Designing a minibinder against a bacterial C-deglycosylation enzyme beta subunit

The surface in question lies on the beta subunit of a bacterial C-deglycosylation enzyme. It takes in the C-terminal strand, a neighbouring loop and strand, and loops near the N-terminus, and it mixes hydrophobic and charged side chains.

Target sequence: MLDRECIQSRGFRNVENQGKITGFQFNIRSLYYRGLWLSQLRPATITVDGETFSGDQVTWTISGVTYEQEEILKLGDVHWGLLEPATLTVRKEGGLKPGTHDIELTYQYSSSYFPPAMDTLLSSAPHNRKLILVQ

The starting binder, a helical protein of 86 residues: GLNYREKLELFLDALKKIDADDTEEIKSLGESAFLFADEYFADEGADGRKLANIYILWMLSDKSIKTTKKYARESIKITKKILKKL

Backbone model:
Amino acid sequence: MLDRECIQSRGFRNVENQGKITGFQFNIRSLYYRGLWLSQLRPATITVDGETFSGDQVTWTISGVTYEQEEILKLGDVHWGLLEPATLTVRKEGGLKPGTHDIELTYQYSSSYFPPAMDTLLSSAPHNRKLILVQ
Amino acid sequence: GLNYREKLELFLDALKKIDADDTEEIKSLGESAFLFADEYFADEGADGRKLANIYILWMLSDKSIKTTKKYARESIKITKKILKKL
Repeated sequence: MLDRECIQSRGFRNVENQGKITGFQFNIRSLYYRGLWLSQLRPATITVDGETFSGDQVTWTISGVTYEQEEILKLGDVHWGLLEPATLTVRKEGGLKPGTHDIELTYQYSSSYFPPAMDTLLSSAPHNRKLILVQ
Repeated sequence: GLNYREKLELFLDALKKIDADDTEEIKSLGESAFLFADEYFADEGADGRKLANIYILWMLSDKSIKTTKKYARESIKITKKILKKL
């Protein structure tokens, strides 16, 4: 069951690789009712407790496949549906400490309803949520 | 990972923030906290299950600021009871 918000309350955790915490992740859902093709996405910027992550610090996992942000713009035949969460994974050595964190997410998407110069205007508002990290 | 006491203390800290704030932000924090309890406390005896069940009660409610604070206060009461026994 997905929350109504973009940033989901389930799935907020540190990420471990071979016994080492290499970052953290959280889930998001598309708020666009038609869903989105991945080539419509623009790179996400994530701020956690005032620290900003962007570019190659962030990956997207959709339908079990993980993409670097530069790869997404090239994928016109992969769809992210309204009811399917995406996982954003942030590279940060040591991850986050347990406790409540402020997460701010900004990402944009292009829409076929607008001229090219305006194609991302409706999607640029930040999403904010406080989540509790356990591990 | 964190043990039961440590998870309860993180939960309590979040609940106190809900109780202390009157903005719309507490609805989202409330949902996150009640779901946290549902995820981590459902198998922790009768009182842990009470905490976990608050999520369903909140989901069936009007989810107003007033109602969210009501459930946060009930959760605080139960959490303090558990912590006193541990």

Every structure here is a prediction, and every effect on binding is computed from those models, not measured. Each step swaps binder residues in the parent, the best design up to that point.

1. Phe11 goes to His in helix 1, with Ser32 to Ala and Phe36 to Met in helix 2. The starting design has no reliable placement, so the old residues have no contacts to assign. Computed binding goes up sharply, and this becomes the parent. Ala32 now lies against the target's Leu131 and Ile132, and Met36 against its Val134, while His11 finds no regular partner. A small nonpolar residue and a flexible one plausibly let helix 2 settle onto the strand, though the three swaps share the credit.

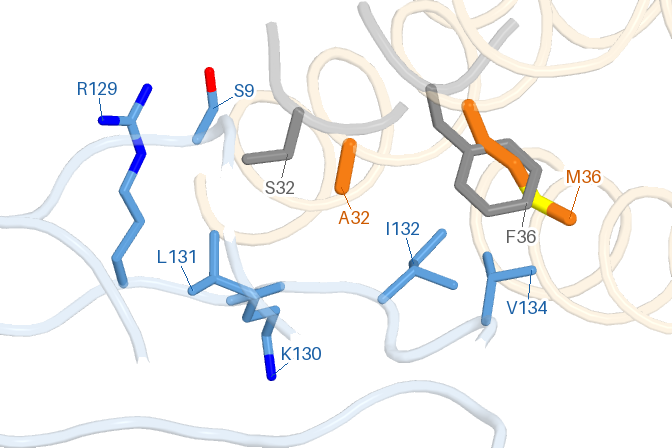
Ser32 to Ala and Phe36 to Met near Leu131, Ile132 and Val134, with old side chains gray, new ones orange and target residues blue. In every panel, a dashed line is a polar contact in that particular model; the text goes by what most predictions agree on, which may be fewer bonds.

2. Ala33 to Gln changes a helix 2 residue that only grazes the target's Ile132. The variant ranks far lower and is dropped. It has no dependable docking, which suggests that a long polar side chain fits poorly at this edge of the interface.

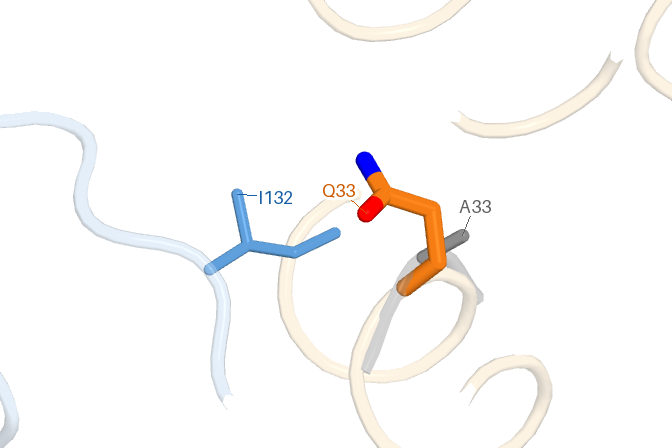
Ala33 to Gln beside target Ile132, overlaid on the parent's pose.

3. The swaps are Thr23 to Asp, Glu25 to Phe and Ala32 to Asp. Thr23 is a loop residue without a stable contact, Glu25 forms a salt bridge with target Lys130, and Ala32 sits on Leu131 and Ile132. Computed binding goes down steeply. Asp23 brushes Lys130, Phe25 rests on Asn128 and Lys130, and Asp32 hydrogen-bonds to the Ile132 backbone. The salt bridge is gone, as is binder Ser28's hydrogen bond to the Lys130 backbone. Those losses and a charge against hydrophobic residues probably outweigh the new bond.

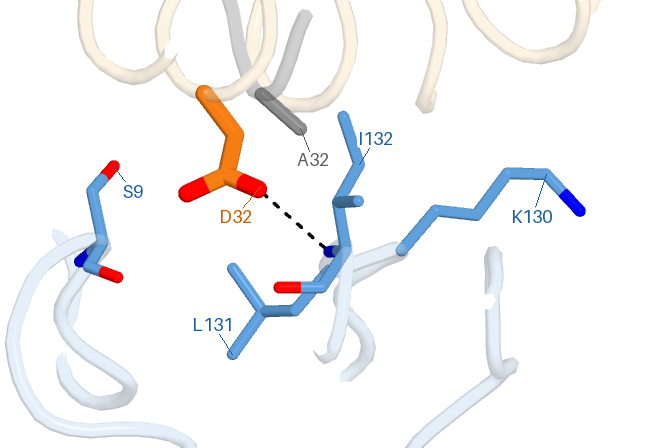
Ala32 to Asp with target Lys130, Leu131 and Ile132.

4. Tyr4 to Phe alters a helix 1 residue with no regular target contact, and Asp38 to Glu lengthens a helix 2 partner of target Arg10. The design ranks higher, and both swaps are carried forward. Phe4 stays off the target and Glu38 keeps the salt bridge. The longer acid may reach Arg10 more comfortably, but the contacts do not show which swap helps.

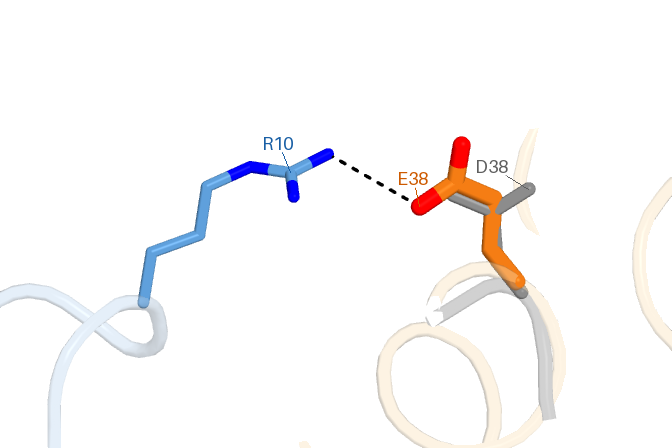
Asp38 to Glu next to target Arg10.

5. Next come Glu31 to Phe, Ala32 to Asn and Leu35 to Ala. On the target, Glu31 pairs with Arg129 while lying near the like-charged Asp3, Ala32 meets the strand, and Leu35 covers Ser9 and Arg10. Computed binding goes down a long way. The model no longer settles on a pose, perhaps because a salt bridge and nonpolar packing disappear together.

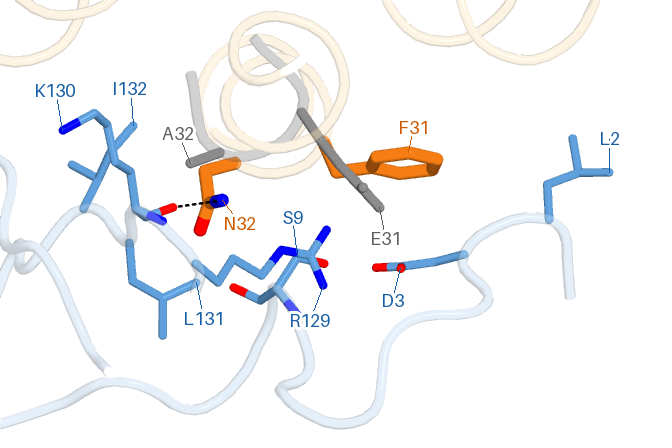
Ala32 to Asn and Glu31 to Phe near target Asp3, Arg129, Leu131 and Ile132.

6. Lys7, which leans from helix 1 onto target Val134, goes to His, along with Glu31 to Ile and Ala32 to Gly at the Arg129 and Leu131 contacts. This combination ranks much lower, with no trustworthy placement. Glycine removes the packing methyl group and tends to loosen a helix, though either other swap could contribute.

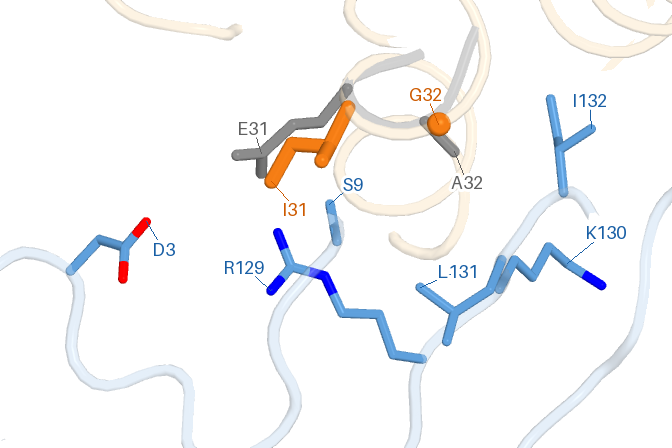
Glu31 to Ile and Ala32 to Gly near target Arg129, Leu131 and Ile132, overlaid on the parent's pose.

7. Leu60 to Ala trims a helix 3 residue that makes no lasting contact with the target. Computed binding is essentially unchanged, and the parent stays. Ala60 is likewise off the interface, and a new hydrogen bond from binder Glu31 to target Ser9 brings no evident benefit.

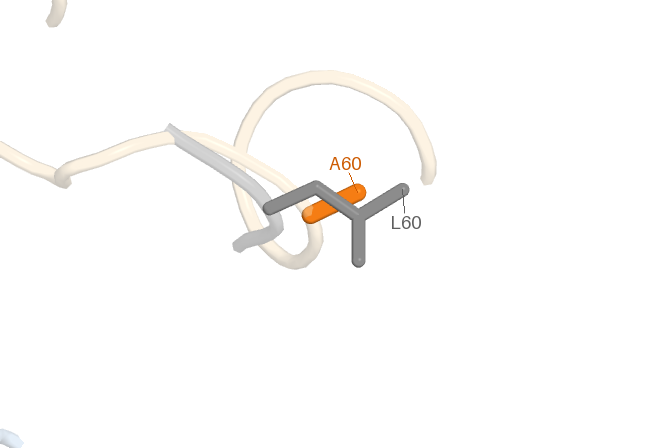
Leu60 to Ala, with no target residue close enough to draw.

8. Ala32 to Glu, Leu35 to Met and Glu39 to Asp involve the strand contact, the cover over target Ser9 and Arg10, and another salt bridge to Arg10. The result ranks far lower, and its docking is uncertain. A large charged group against target Leu131 and Ile132 is a likely problem, and the shorter Asp39 may also struggle to reach.

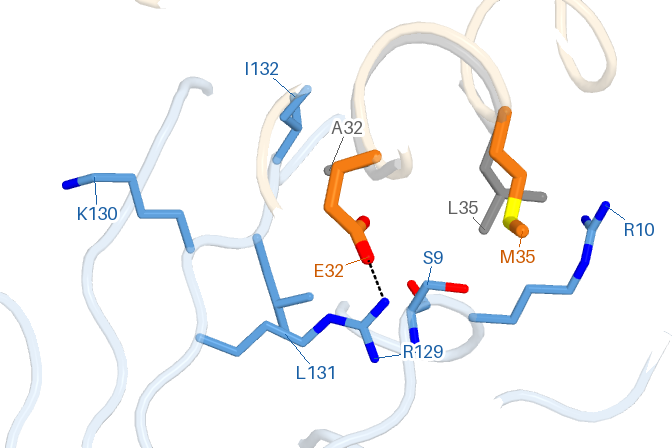
Ala32 to Glu and Leu35 to Met with target Ser9, Arg10, Leu131 and Ile132.

9. Leu29 to Ala and Met36 to Val shorten two helix 2 residues, the first spanning target Thr100, Lys130 and Ile132, the second touching Val134. Computed binding goes down heavily. No clear pose remains, as might be expected if the hydrophobic face can no longer reach the strand.

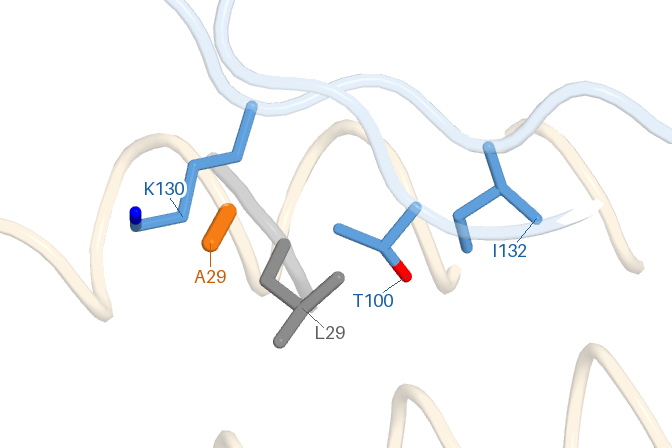
Leu29 to Ala with target Thr100, Lys130 and Ile132.

10. Ala33, at the fringe of target Ile132, goes to Phe, and Tyr40, lying on Val134 and Gln135, goes to Met. The pair ranks much lower and cannot be placed reliably. Taken with step 2, this suggests little room at position 33, although losing the Tyr40 ring may also matter.

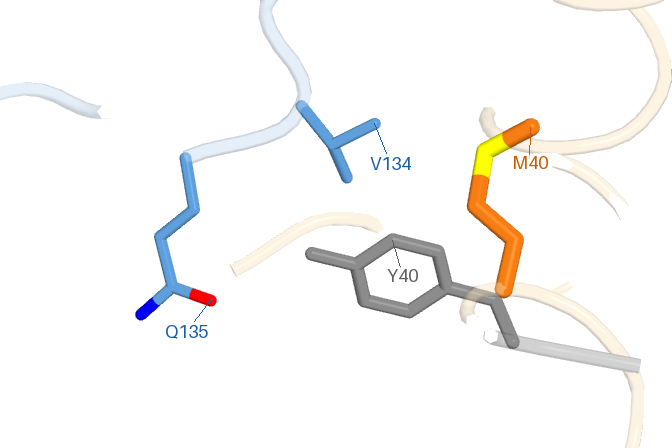
Tyr40 to Met beside target Val134 and Gln135.

11. Trp58 to Tyr puts a smaller aromatic in helix 3, where the tryptophan has no consistent target contact. Computed binding goes up, and the variant becomes the parent. Tyr58 also stays clear of the target, and the only new feature is binder Glu31 approaching the like-charged target Glu5. The contacts do not explain the gain, which may come from the binder's own packing.

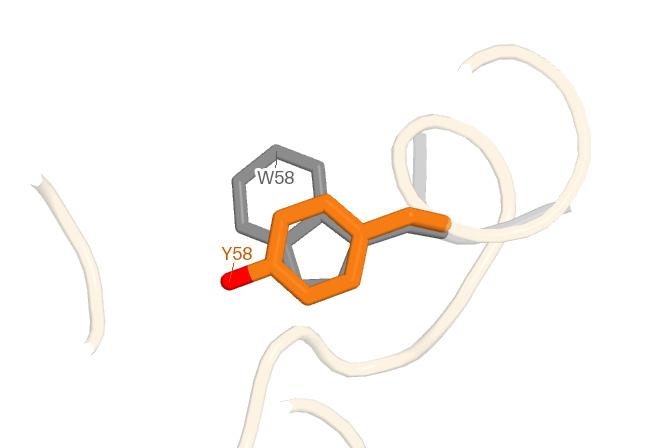
Trp58 to Tyr, with no target residue within drawing range.

12. Glu25 to Ile and Glu38 to Arg replace partners of target Lys130 and Arg10, while Ala32 to Ile enlarges the residue on Leu131 and Ile132. The design ranks far lower, with no settled pose. Both salt bridges are forfeited, Arg38 would face a like charge, and the branched Ile32 may crowd the strand.

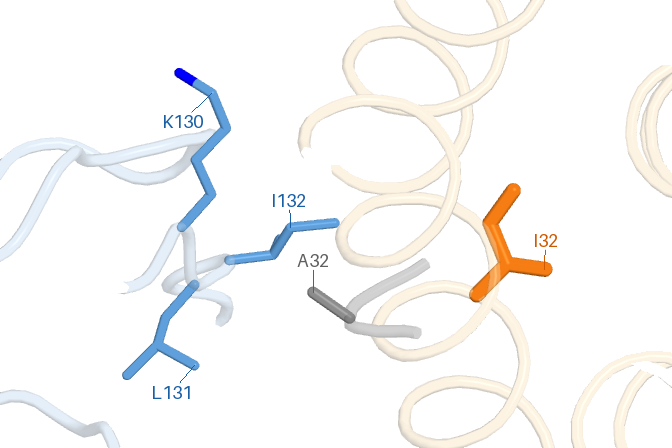
Ala32 to Ile near target Lys130, Leu131 and Ile132, overlaid on the parent's pose.

13. Glu39 to Tyr is a single swap at a salt bridge to target Arg10. Computed binding goes down sharply. Tyr39 stacks against Arg10 and hydrogen-bonds to it, but binder Glu38 loses its own salt bridge there and Ala32 slips off target Leu131. The arginine appears to need a carboxylate here, and the ring may shift the helix.

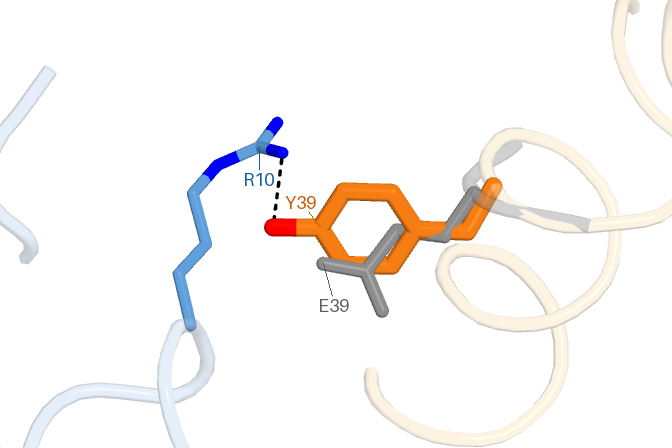
Glu39 to Tyr beside target Arg10.

14. Ala32 to Leu, Leu35 to Tyr and Glu39 to Tyr add bulk where helix 2 meets target Leu131, Ile132, Ser9 and Arg10. This variant ranks much lower and has no convincing placement. Tyr39 was already costly alone, so the result says little about the other two.

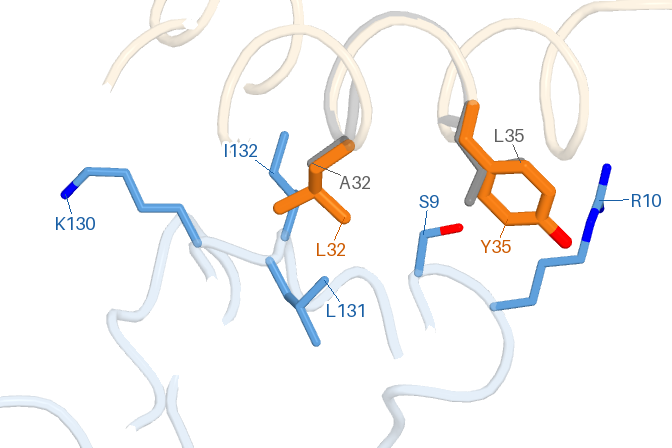
Ala32 to Leu and Leu35 to Tyr near target Ser9, Arg10, Leu131 and Ile132, overlaid on the parent's pose.

15. Leu2, in a loop against target Pro98, goes to His, and Ala14, just reaching Thr100 and Ile132 from helix 1, goes to Leu. Computed binding goes down. His2 moves to target Gln135 and Leu14 rests on Ile132. Helix 2 gains some contacts, but binder Leu10 leaves Pro98 and Gly99, and Glu25 no longer lies against Lys130. The swaps may lever helix 1 away from the target loop.

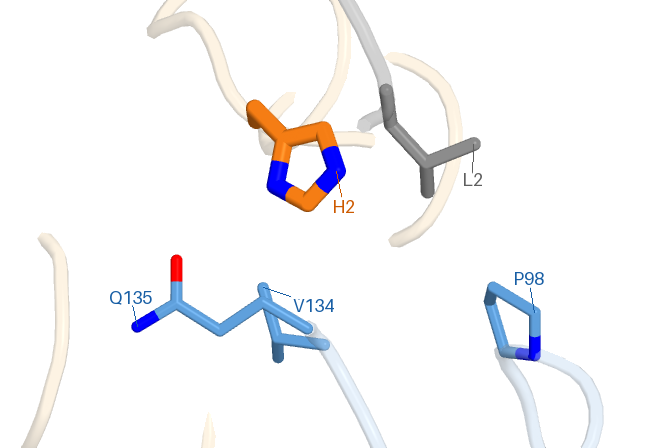
Leu2 to His with target Pro98, Val134 and Gln135.

16. The swaps are Ser28 to Asp, Leu29 to Tyr and Ala32 to Phe. Ser28 hydrogen-bonds to the backbone of target Lys130, and the other two flank Ile132. The design ranks far lower, without a credible pose. Two rings probably overfill this close contact, and aspartate cannot donate a hydrogen bond as serine can.

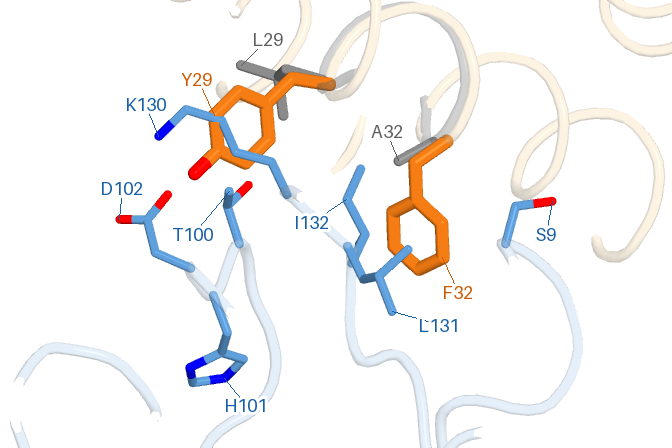
Leu29 to Tyr and Ala32 to Phe near target Thr100, Lys130, Leu131 and Ile132, overlaid on the parent's pose.

17. Leu10 to Gln, Leu35 to Ala and Met36 to Ile change the binder's contacts with Pro98 and Gly99, Ser9 and Arg10, and Val134, respectively. Computed binding goes down steeply, and the docking becomes unreliable. Disturbing several nonpolar contacts at once is the likely cause, though their shares cannot be separated.

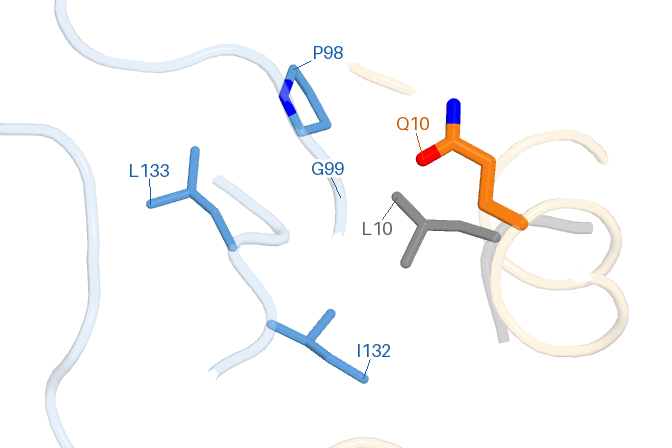
Leu10 to Gln near target Pro98 and Gly99, overlaid on the parent's pose.

18. Glu31 to Phe and Glu38 to Trp replace the acids paired with target Arg129 and Arg10. Glu31 also sits close to the target's Asp3 and Glu5. The variant ranks lower. Phe31 lies on Asp3 and Ser9, while Trp38 hardly reaches Arg10. Relieving the like-charge repulsion apparently does not repay the lost salt bridges.

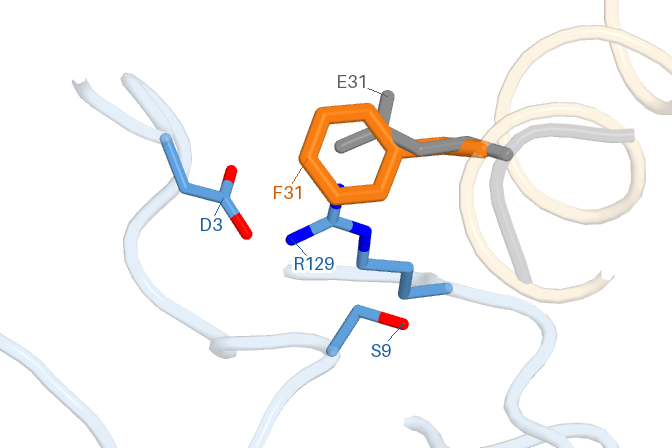
Glu31 to Phe with target Asp3, Ser9 and Arg129.

19. Met36 to Ala cuts back the helix 2 side chain resting on target Val134. Computed binding goes down a long way, and no firm pose survives. This lone swap implies that methionine's reach matters, consistent with the results for designs carrying Val or Ile here.

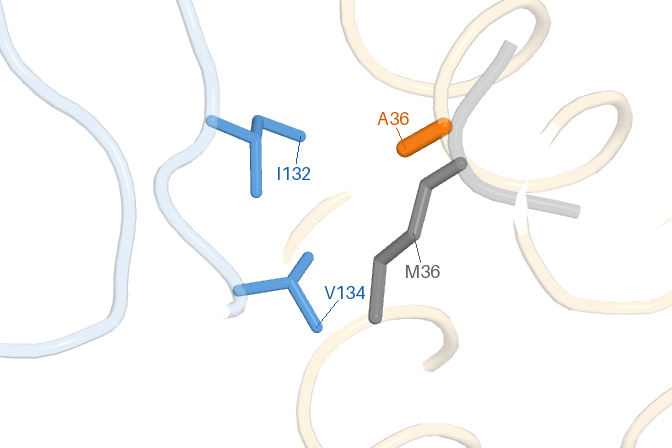
Met36 to Ala near target Ile132 and Val134.

The best design is the parent from step 11, which ranks far higher than the start and has a confidently predicted interface. It carries Tyr4 to Phe, Phe11 to His, Ser32 to Ala, Phe36 to Met, Asp38 to Glu and Trp58 to Tyr.

Its sequence: GLNFREKLELHLDALKKIDADDTEEIKSLGEAAFLMAEEYFADEGADGRKLANIYILYMLSDKSIKTTKKYARESIKITKKILKKL

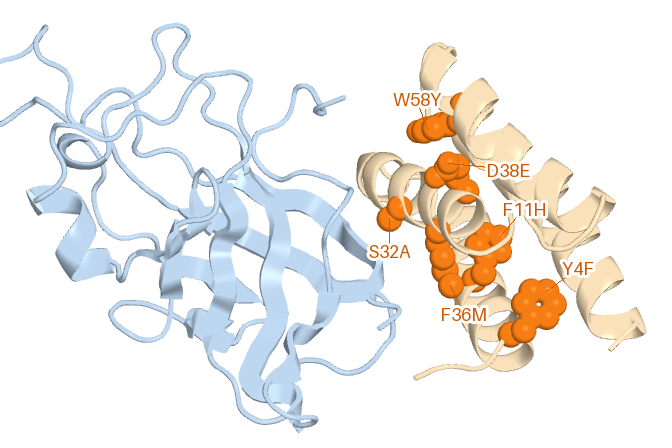
The whole final complex, with the target pale blue, the binder pale orange and side chains that differ from the start as orange spheres.

For this target, the predictions favor a helix laid closely along the C-terminal strand. The binder's Leu29 covers target Thr100, Lys130 and Ile132, a small Ala32 fits against Leu131 and Ile132, and a long, flexible Met36 reaches Val134, joined by Tyr40 and Lys7. Binder Ser28 hydrogen-bonds to the strand's backbone, Leu35 covers target Ser9 and Arg10, and Leu2 and Leu10 hold the Pro98 loop. Around this core the models favor acids: binder Glu25 for Lys130, Glu31 for Arg129, and Glu38 and Glu39 for Arg10.

The predictions argue against enlarging Ala33, shortening Met36 or trading Glu39 for an aromatic, each shown by a single swap. Every replacement of Ala32 also ranks far lower, although always alongside other swaps, so bulk, charge and glycine are probably best avoided there. Away from the interface, a conservative swap such as Trp58 to Tyr can still raise computed binding.